Student: The target is a glutathione S-transferase from a flowering plant of the Pentapetalae, and the binder is a nanobody.

Target sequence: MAGKVILLDFWPSMFGMRCRIALALKGIQYEYKEEDLRNKSDLLLQMNPIHKKIPVLVHDGKPVCESLIILHYIDETWPDKCPLLPSDPYQRAQARFWADYVDKKFYDLGRKVWTTKGEEQEMGKKELIGSIKLLEGELGDKPFFGGEKLGFVDIALVPFTTWFHAYEVCGSFSIEAQCPKLMAWTKRCLEIECVSKSLADPHKVCDFVLQLKKALGIE

Starting nanobody sequence: EVQLVESGGGLVQPGGSLRLSCAASGFTFSSYFMSWVRQAPGKGLEWIGRISTSGSTKYNPSLESLVTISRDNSKNTLYLQMNSLRAEDTATYYCAREYLDLMKNFQNLEPDVWGQGTTVTVSS

Predicted starting complex, target first:
Amino acid sequence: MAGKVILLDFWPSMFGMRCRIALALKGIQYEYKEEDLRNKSDLLLQMNPIHKKIPVLVHDGKPVCESLIILHYIDETWPDKCPLLPSDPYQRAQARFWADYVDKKFYDLGRKVWTTKGEEQEMGKKELIGSIKLLEGELGDKPFFGGEKLGFVDIALVPFTTWFHAYEVCGSFSIEAQCPKLMAWTKRCLEIECVSKSLADPHKVCDFVLQLKKALGIE
Amino acid sequence: EVQLVESGGGLVQPGGSLRLSCAASGFTFSSYFMSWVRQAPGKGLEWIGRISTSGSTKYNPSLESLVTISRDNSKNTLYLQMNSLRAEDTATYYCAREYLDLMKNFQNLEPDVWGQGTTVTVSS
């Protein structure tokens, strides 16, 4: 019996985009609720009182917080269509490792690139490219991190590519030129309608980042 | 481990000056906005100001004429210069690392690491 599903989200959040992709792939009907994080809704504060963050999945009035935990919950609650994780325990562990790697590396490296200048920014650019190349190594000859089909790691990672244009503008460099394998993988992911309709427009994300830099006093 | 350690507190006469330091370790100091916050005895936290990664500052308007925040990214050190100190400036002074969490509050930075504080006493 399908219950009421609400996603509390913020449109440029790569973590929220993970949840959008997973729900779309599962064919789950849900209410999307855009949060104004400057004036958070009573629902957000009620459902995630500990961290007061998006994304939050509200299922039959019960909250699930943290995007990777939400992905696990979605996969376990609706296991019949489009499994996100493999059944083999070792392969599940490896998928979780690489998703965790993305969480520990990509947000902060990207932030370093768009919020700093000079030597610090150059270090951030180098480290970001290095982390992408490490992931290109894990991708190998596979069309997706999930193998022949898009899987958990792909869903964890692809939303971060929506911020790449902003990073390239802010840091005056090309990720596409240096990481063609990952960019080809991105194009393959975007051919999947559930992915492309769930991701923010990279140019709108770049505009958002440039406006935010101005508001924070970063030139 | 991420750590902030304040120093330079102590007793100072009214009208005197004091420079506090905050030594940072365990993270890339130059990639973070930093701030100073103080707490007078029996009072709440009072924000003093922040400094960007490139050295641009913003201050509490009520303190702007009395304080100067600076940083030395090569030494991983944050500074607070205070002048013309008054008894009301007696407080514990904390440095904080500011974090931008777009999932929580994209418009304002929020402290995610605090130092232990250093106590300044302005005796009359």
């Amino acid at each position: 019996m399908a219950g009421k599903v609400i996603l509390l989200d913020f449109w440029p959040s790569m973590f929220g985009m993970r949840c959008r992709i997973a729900l779309a792939l599962k064919g789950i009907q849900y209410e999307y609720k855009e949060e104004d994080l400057r004036n958070k809704s009573d629902l957000l504060l009620q459902m995630n009182p500990i961290h007061k963050k998006i994304p939050v999945l509200v299922h039959d009035g019960k909250p699930v917080c943290e995007s990777l935990i939400i992905l696990h919950y979605i996969d376990e609650t609706w296991p019949d269509k489009c499994p996100l994780l493999p059944s083999d325990p070792y392969q599940r562990a490896q998928a979780r490792f690489w998703a965790d790697y993305v969480d520990k590396k990509f947000y902060d490296l990207g932030r370093k690139v768009w919020t700093t200048k000079g030597e610090e920014q150059e270090m951030g650019k180098k480290e970001l490219i290095g982390s992408i190349k490490l992931l290109e190594g894990e991708l190998g000859d596979k069309p997706f991190f999930g193998g022949e089909k898009l899987g958990f790691v792909d869903i964890a990672l692809v939303p971060f590519t929506t911020w790449f244009h902003a990073y390239e503008v802010c840091g005056s460099f090309s990720i596409e030129a240096q990481c063609p394998k990952l960019m080809a993988w991105t194009k393959r992911c975007l051919e999947i309608e559930c992915v492309s309709k769930s991701l923010a427009d990279p140019h709108k994300v770049c505009d958002f980042v440039l406006q935010l830099k101005k508001a924070l006093g970063i030139e | 481990e991420v750590q902030l350690v304040e120093s330079g507190g102590g007793l100072v006469q009214p009208g005197g000056s004091l420079r506090l330091s905050c030594a940072a370790s365990g993270f890339t100091f130059s990639s973070y906005f930093m701030s100073w916050v103080r707490q007078a005895p029996g009072k709440g936290l009072e924000w003093i100001g922040r400094i960007s990664t490139s050295g641009s500052t913003k201050y509490n308007p009520s303190l702007e004429s009395l304080v100067t925040i600076s940083r030395d990214n090569s030494k991983n050190t944050l500074y607070l210069q205070m002048n013309s100190l008054r008894a009301e400036d007696t407080a514990t002074y904390y440095c904080a690392r500011e974090y931008l969490d777009l999932m929580k509050n994209f418009q304002n930075l929020e402290p995610d690491v605090w130092g232990q504080g250093t106590t300044v006493t302005v005796s009359s």

What is the site like?

Tutor: It combines helices, which carry Y107, W114, W163, F208 and L212, with loops, which carry F10, L37, K53 and I218. Numbering runs sequentially along each chain, not by an antibody scheme. All structures and outcomes here are computed predictions, plausible but not confirmed by measurement.

Student: What does S30H/L100Q do to the starting nanobody?

Tutor: It ranks lower, so the start remains the current lead. Binder S30 in CDR1 hydrogen-bonds to target E120, and L100 in CDR3 rests against target W114 and L216. The variant cannot be placed reliably. Polar glutamine may suit that hydrophobic patch poorly, but either mutation could be responsible.

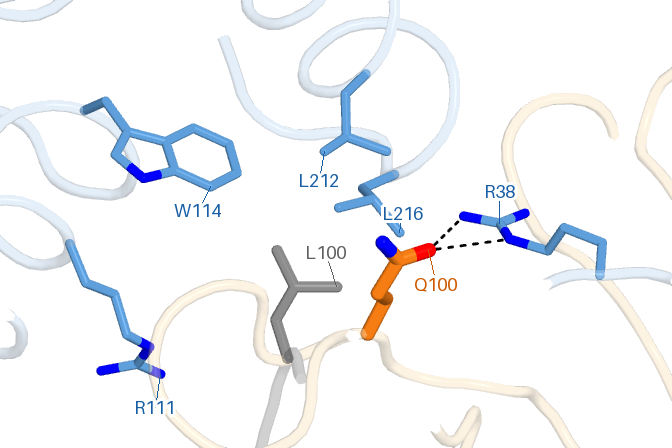
L100Q near target W114, L212 and L216, with the old side chain gray, the new one orange and target residues blue. Only one of the repeated predictions is pictured each time, with dashes for its possible hydrogen bonds; the text follows the consensus of the predictions, so the two can differ.

Student: How about Y99F/L100V/F106T?

Tutor: It is predicted to impair binding and is dropped. In the lead, binder Y99 hydrogen-bonds to target D108, and F106 sits among target F10, L37, R38 and F208. The new contacts are uncertain, but removing a hydroxyl and shrinking two hydrophobic side chains plausibly costs both hydrogen bonding and packing.

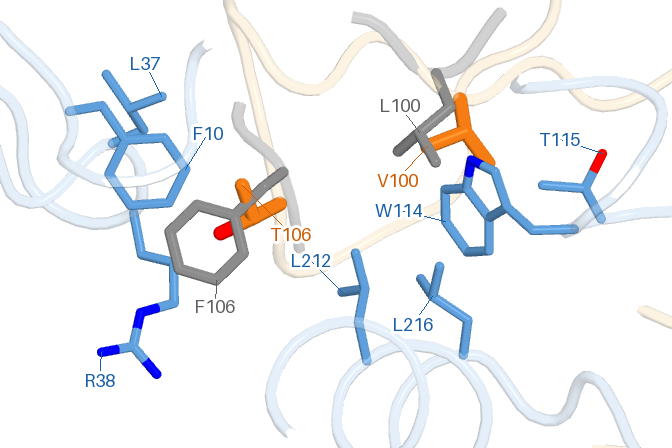
F106T and L100V with target F10, L37, R38, W114 and L216.

Student: And S31R/Y32I, in CDR1?

Tutor: That pair is inferior by the score. Binder S31 lies against target K112, while Y32 hydrogen-bonds to target R111. No dependable pose emerges, though arginine would bring positive charge toward two positive residues, and isoleucine's side chain cannot form a hydrogen bond.

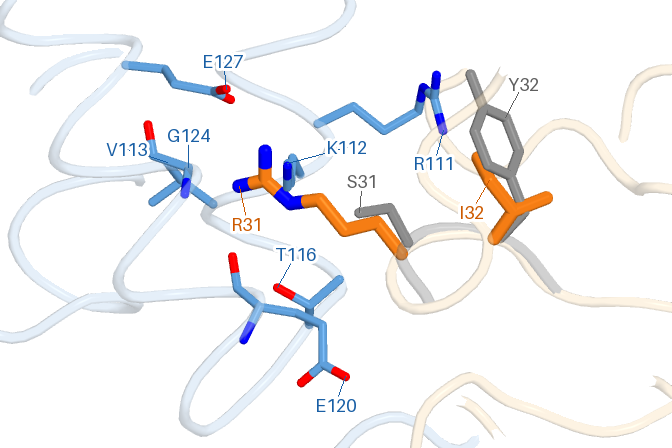
S31R and Y32I, overlaid on the earlier design's pose, near target R111, K112 and E120.

Student: What comes of S31W/Y32E/D101W?

Tutor: It is expected to hurt, and the start stays in front. Besides replacing the same CDR1 residues, it removes the salt bridge between binder D101 and target K53. That loss or the bulk of two tryptophans could matter, but the variant's placement is too uncertain to say.

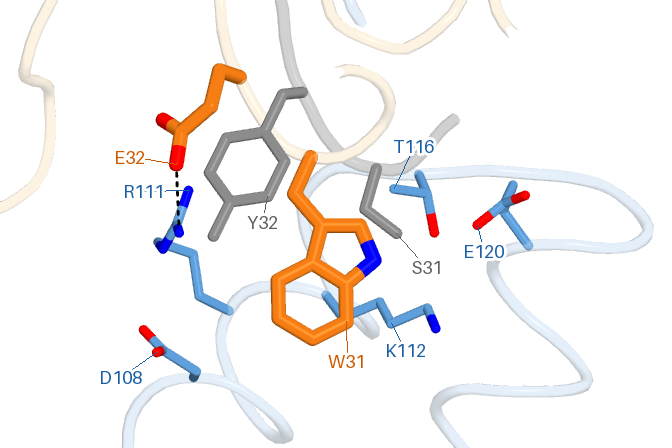
S31W and Y32E beside target D108, R111, K112 and E120.

Student: What about S54V/L102I?

Tutor: It ranks higher and becomes the current lead. Binder S54 in CDR2 has no stable contact, whereas valine meets target K117 and I218. In CDR3, L102 touches target Y107 and W163, with a backbone hydrogen bond to Y107. Isoleucine keeps W163 and trades Y107 for W114 and L212. Elsewhere, binder F106 gains target L212, and Y32 loses target R111. Better hydrophobic packing is a reasonable inference, though neither mutation can be credited alone.

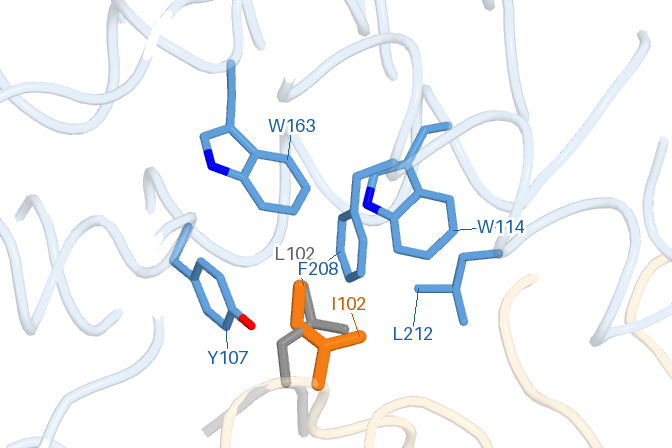
L102I among target Y107, W114, W163, F208 and L212.

Student: How does S31K/I102K fare on that lead?

Tutor: It ranks far lower and is discarded. Binder S31 only grazes target K112, T116 and E120, but I102 occupies a hydrophobic cluster. There is no trustworthy pose for the variant, but burying a charged lysine in that cluster would probably be costly.

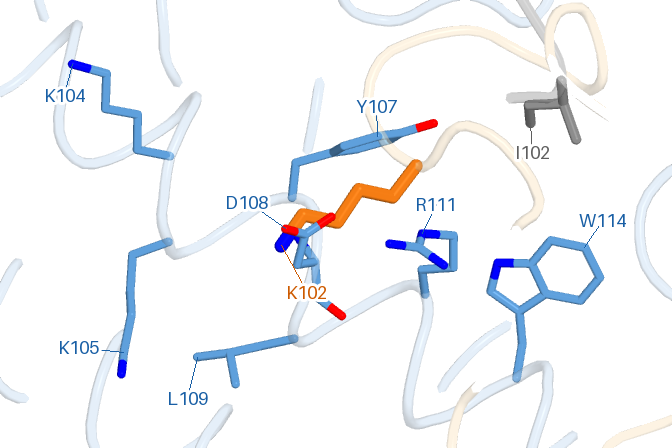
I102K, overlaid on the earlier design's pose, near target Y107, D108, R111 and W114.

Student: And S31K by itself?

Tutor: It is inferior by the score, though less severely, which suggests that I102K adds harm of its own. The lead stands. Where the lysine settles is unclear. Since serine makes only faint contact, added bulk or repulsion from target K112 seems likelier than a lost interaction.

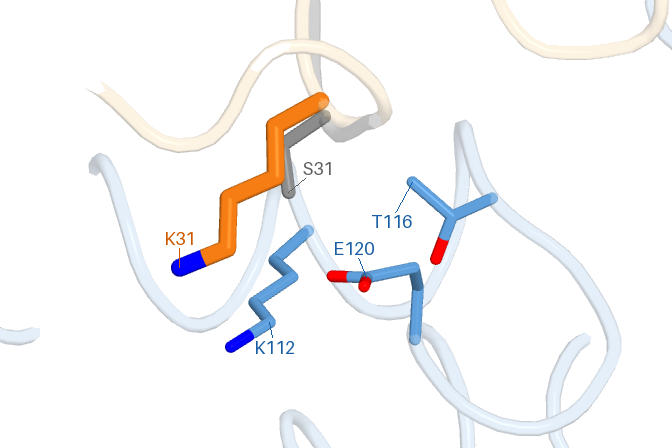
S31K with target K112, T116 and E120.

Student: What does S52N do?

Tutor: It is predicted to improve binding and is carried forward. Serine at this CDR2 position just brushes target L216, G217 and I218. Asparagine hydrogen-bonds to the backbone of L216 and G217, so its longer amide side chain apparently spans a gap that serine cannot.

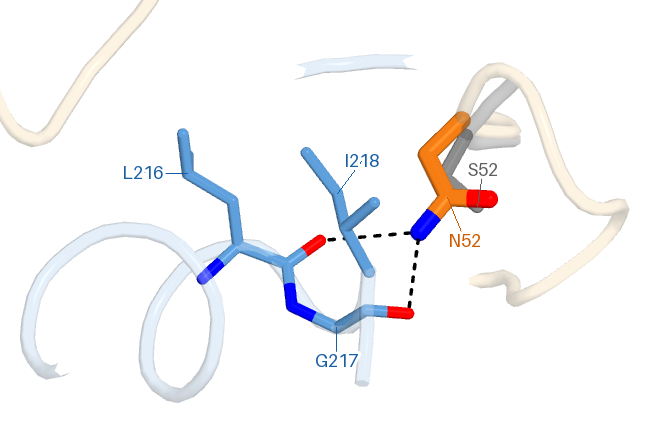
S52N beside target L216, G217 and I218.

Student: And the same substitution nearby, S56N?

Tutor: It ranks about level, so the lead keeps S56. Serine hardly reaches target G217, while asparagine lies against it and hydrogen-bonds to its backbone. The extra bond brings no evident benefit, perhaps because it merely replaces one with water.

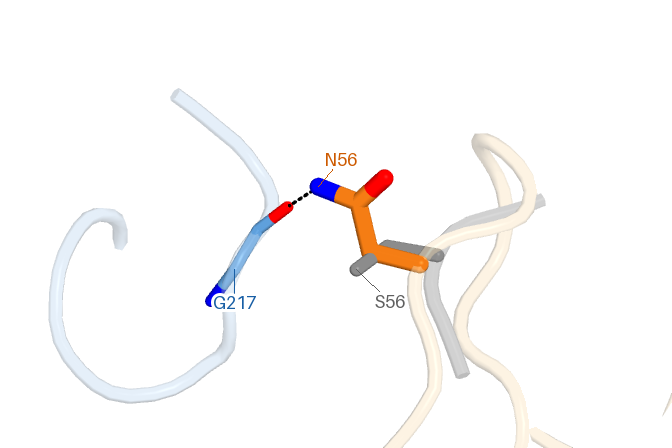
S56N next to target G217.

Student: What happens with N52S/Y99R/F106Y?

Tutor: It is expected to hurt badly and is not kept. N52S undoes the favorable asparagine with its backbone bonds. Binder Y99 now leans on target R111, which could repel an arginine, and F106 contacts target F10, L37, R38 and L212. With the variant's pose unresolved, the added hydroxyl at 106 cannot be judged.

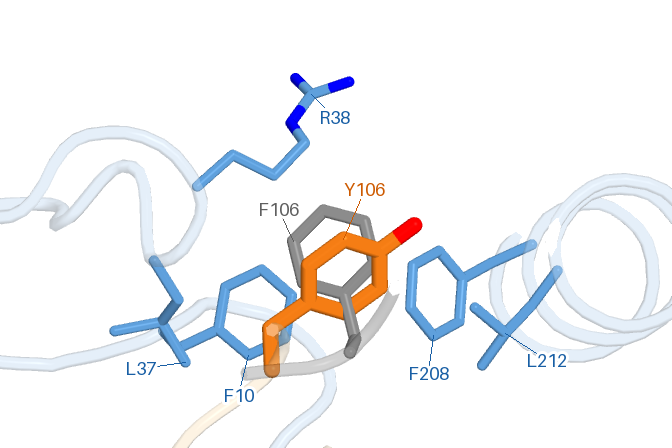
F106Y among target F10, L37, R38, F208 and L212.

Student: How about T28S/K104R/F106Y?

Tutor: This variant is superior by the score and takes over as the current lead. Binder T28 skims target K112, whereas serine hydrogen-bonds to target E120. Binder K104 touches target K53 and bonds through its backbone to K40. Arginine keeps K53, adds target F15 and I54, and pairs backbone to backbone with I54. Y106 retains the phenylalanine's neighbors and adds target F208.

The rest of CDR3 adjusts too. Binder M103 gains backbone bonds to target S13 and Y107, and N105 bonds to target K40, while L100 loses target W114 and L216, and I102 loses target W163. The gain belongs to the three mutations together, but tyrosine at 106 is evidently acceptable in this setting.

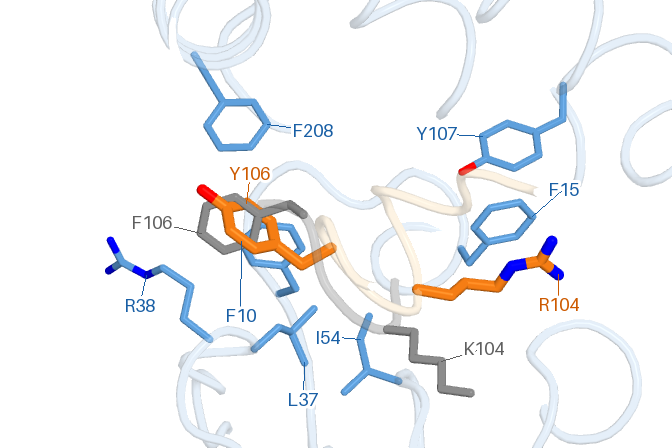
F106Y and K104R with target F10, F15, L37, R38, I54 and F208.

Student: What does M103S do?

Tutor: It is expected to help, and it joins the lead. Binder M103 presses against target P12, S13, M14, F15, Y107, W163 and F208. Serine keeps the backbone bonds to S13 and Y107 and touches only S13, F15 and Y107. Meanwhile binder L100 regains target W114 and V54 picks up target I218 again, although R104 comes close to the like-charged target K53. Methionine may crowd this spot, with a smaller residue letting the loop settle better.

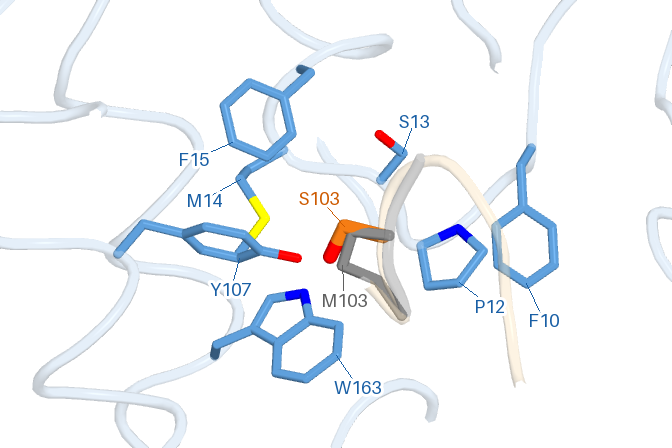
M103S with target P12, S13, M14, F15, Y107 and W163.

Student: And F33D?

Tutor: It is predicted to impair binding greatly, so F33 stays. This CDR1 ring lies on target L216 and I218, while aspartate makes no lasting contact. Binder T53 also loses its packing against target T116. R104 is no longer close to target K53, but that does not compensate. The likely problem is that a small charged group cannot cover this hydrophobic surface.

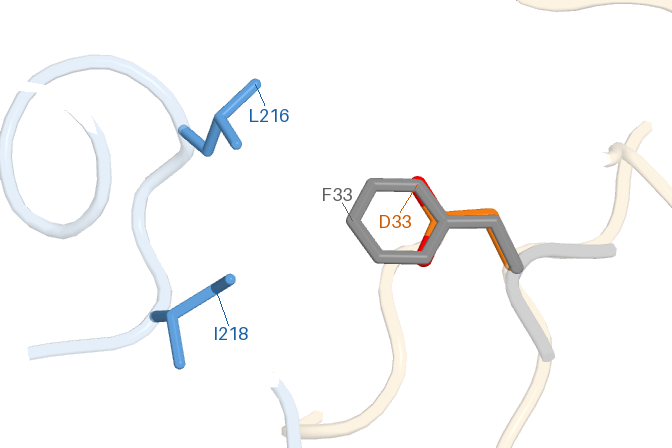
F33D beside target L216 and I218.

Student: What about E110W?

Tutor: It ranks lower, leaving the lead unchanged. Binder E110 in CDR3 forms a salt bridge with target K53, and tryptophan finds no steady partner. The variant seems to give up a charge pair for nothing in return.

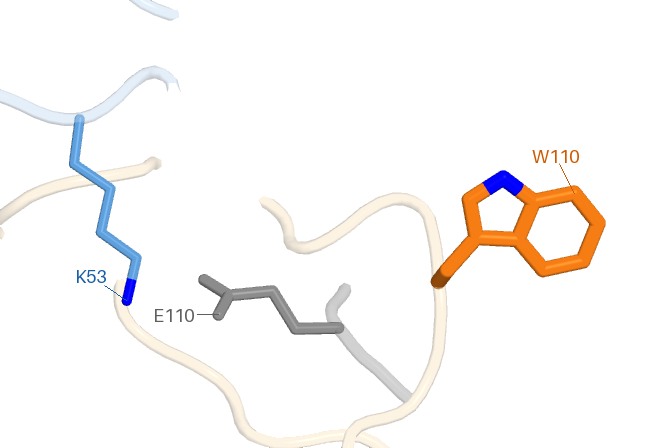
E110W near target K53.

Student: Which design is best overall?

Tutor: The one carrying T28S/S52N/S54V/L102I/M103S/K104R/F106Y. It ranks far higher than the start, and its interface is predicted with confidence.

Its sequence is: EVQLVESGGGLVQPGGSLRLSCAASGFSFSSYFMSWVRQAPGKGLEWIGRINTVGSTKYNPSLESLVTISRDNSKNTLYLQMNSLRAEDTATYYCAREYLDISRNYQNLEPDVWGQGTTVTVSS

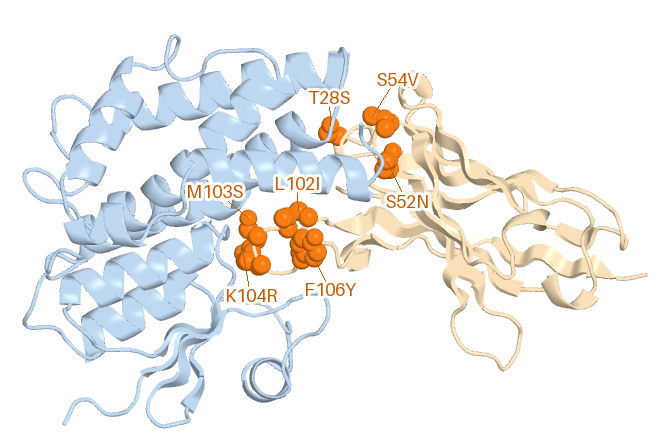
The whole final complex, with the target pale blue, the binder pale orange and the side chains that differ from the start as orange spheres.

Student: So what does this target want from a binder?

Tutor: The predictions favor hydrophobic or aromatic side chains on its nonpolar patches: binder F33 on target L216 and I218, V54 on target I218, L100 and I102 around target W114, and Y106 against target F10, L37 and F208. Of these, only F33 is isolated by a single mutation.

They also favor well-placed polar groups: asparagine at binder 52 to reach the target backbone, a small serine at 103, and acidic residues at 101 and 110 to pair with target K53. In the best design, binder S28 and S30 bond to target E120, Y99 bonds to target D108 and R111, and R104 lies along target F15 and I54, though their separate contributions are unknown.

They disfavor charge at binder 33 and probably 102, lysine at 31 near target K112, and trading the acid at 110 for tryptophan. More contact is not automatically favored either: an added hydrogen bond at binder 56 leaves the ranking about the same, and serine at 103 outranks a methionine that touches more of the target.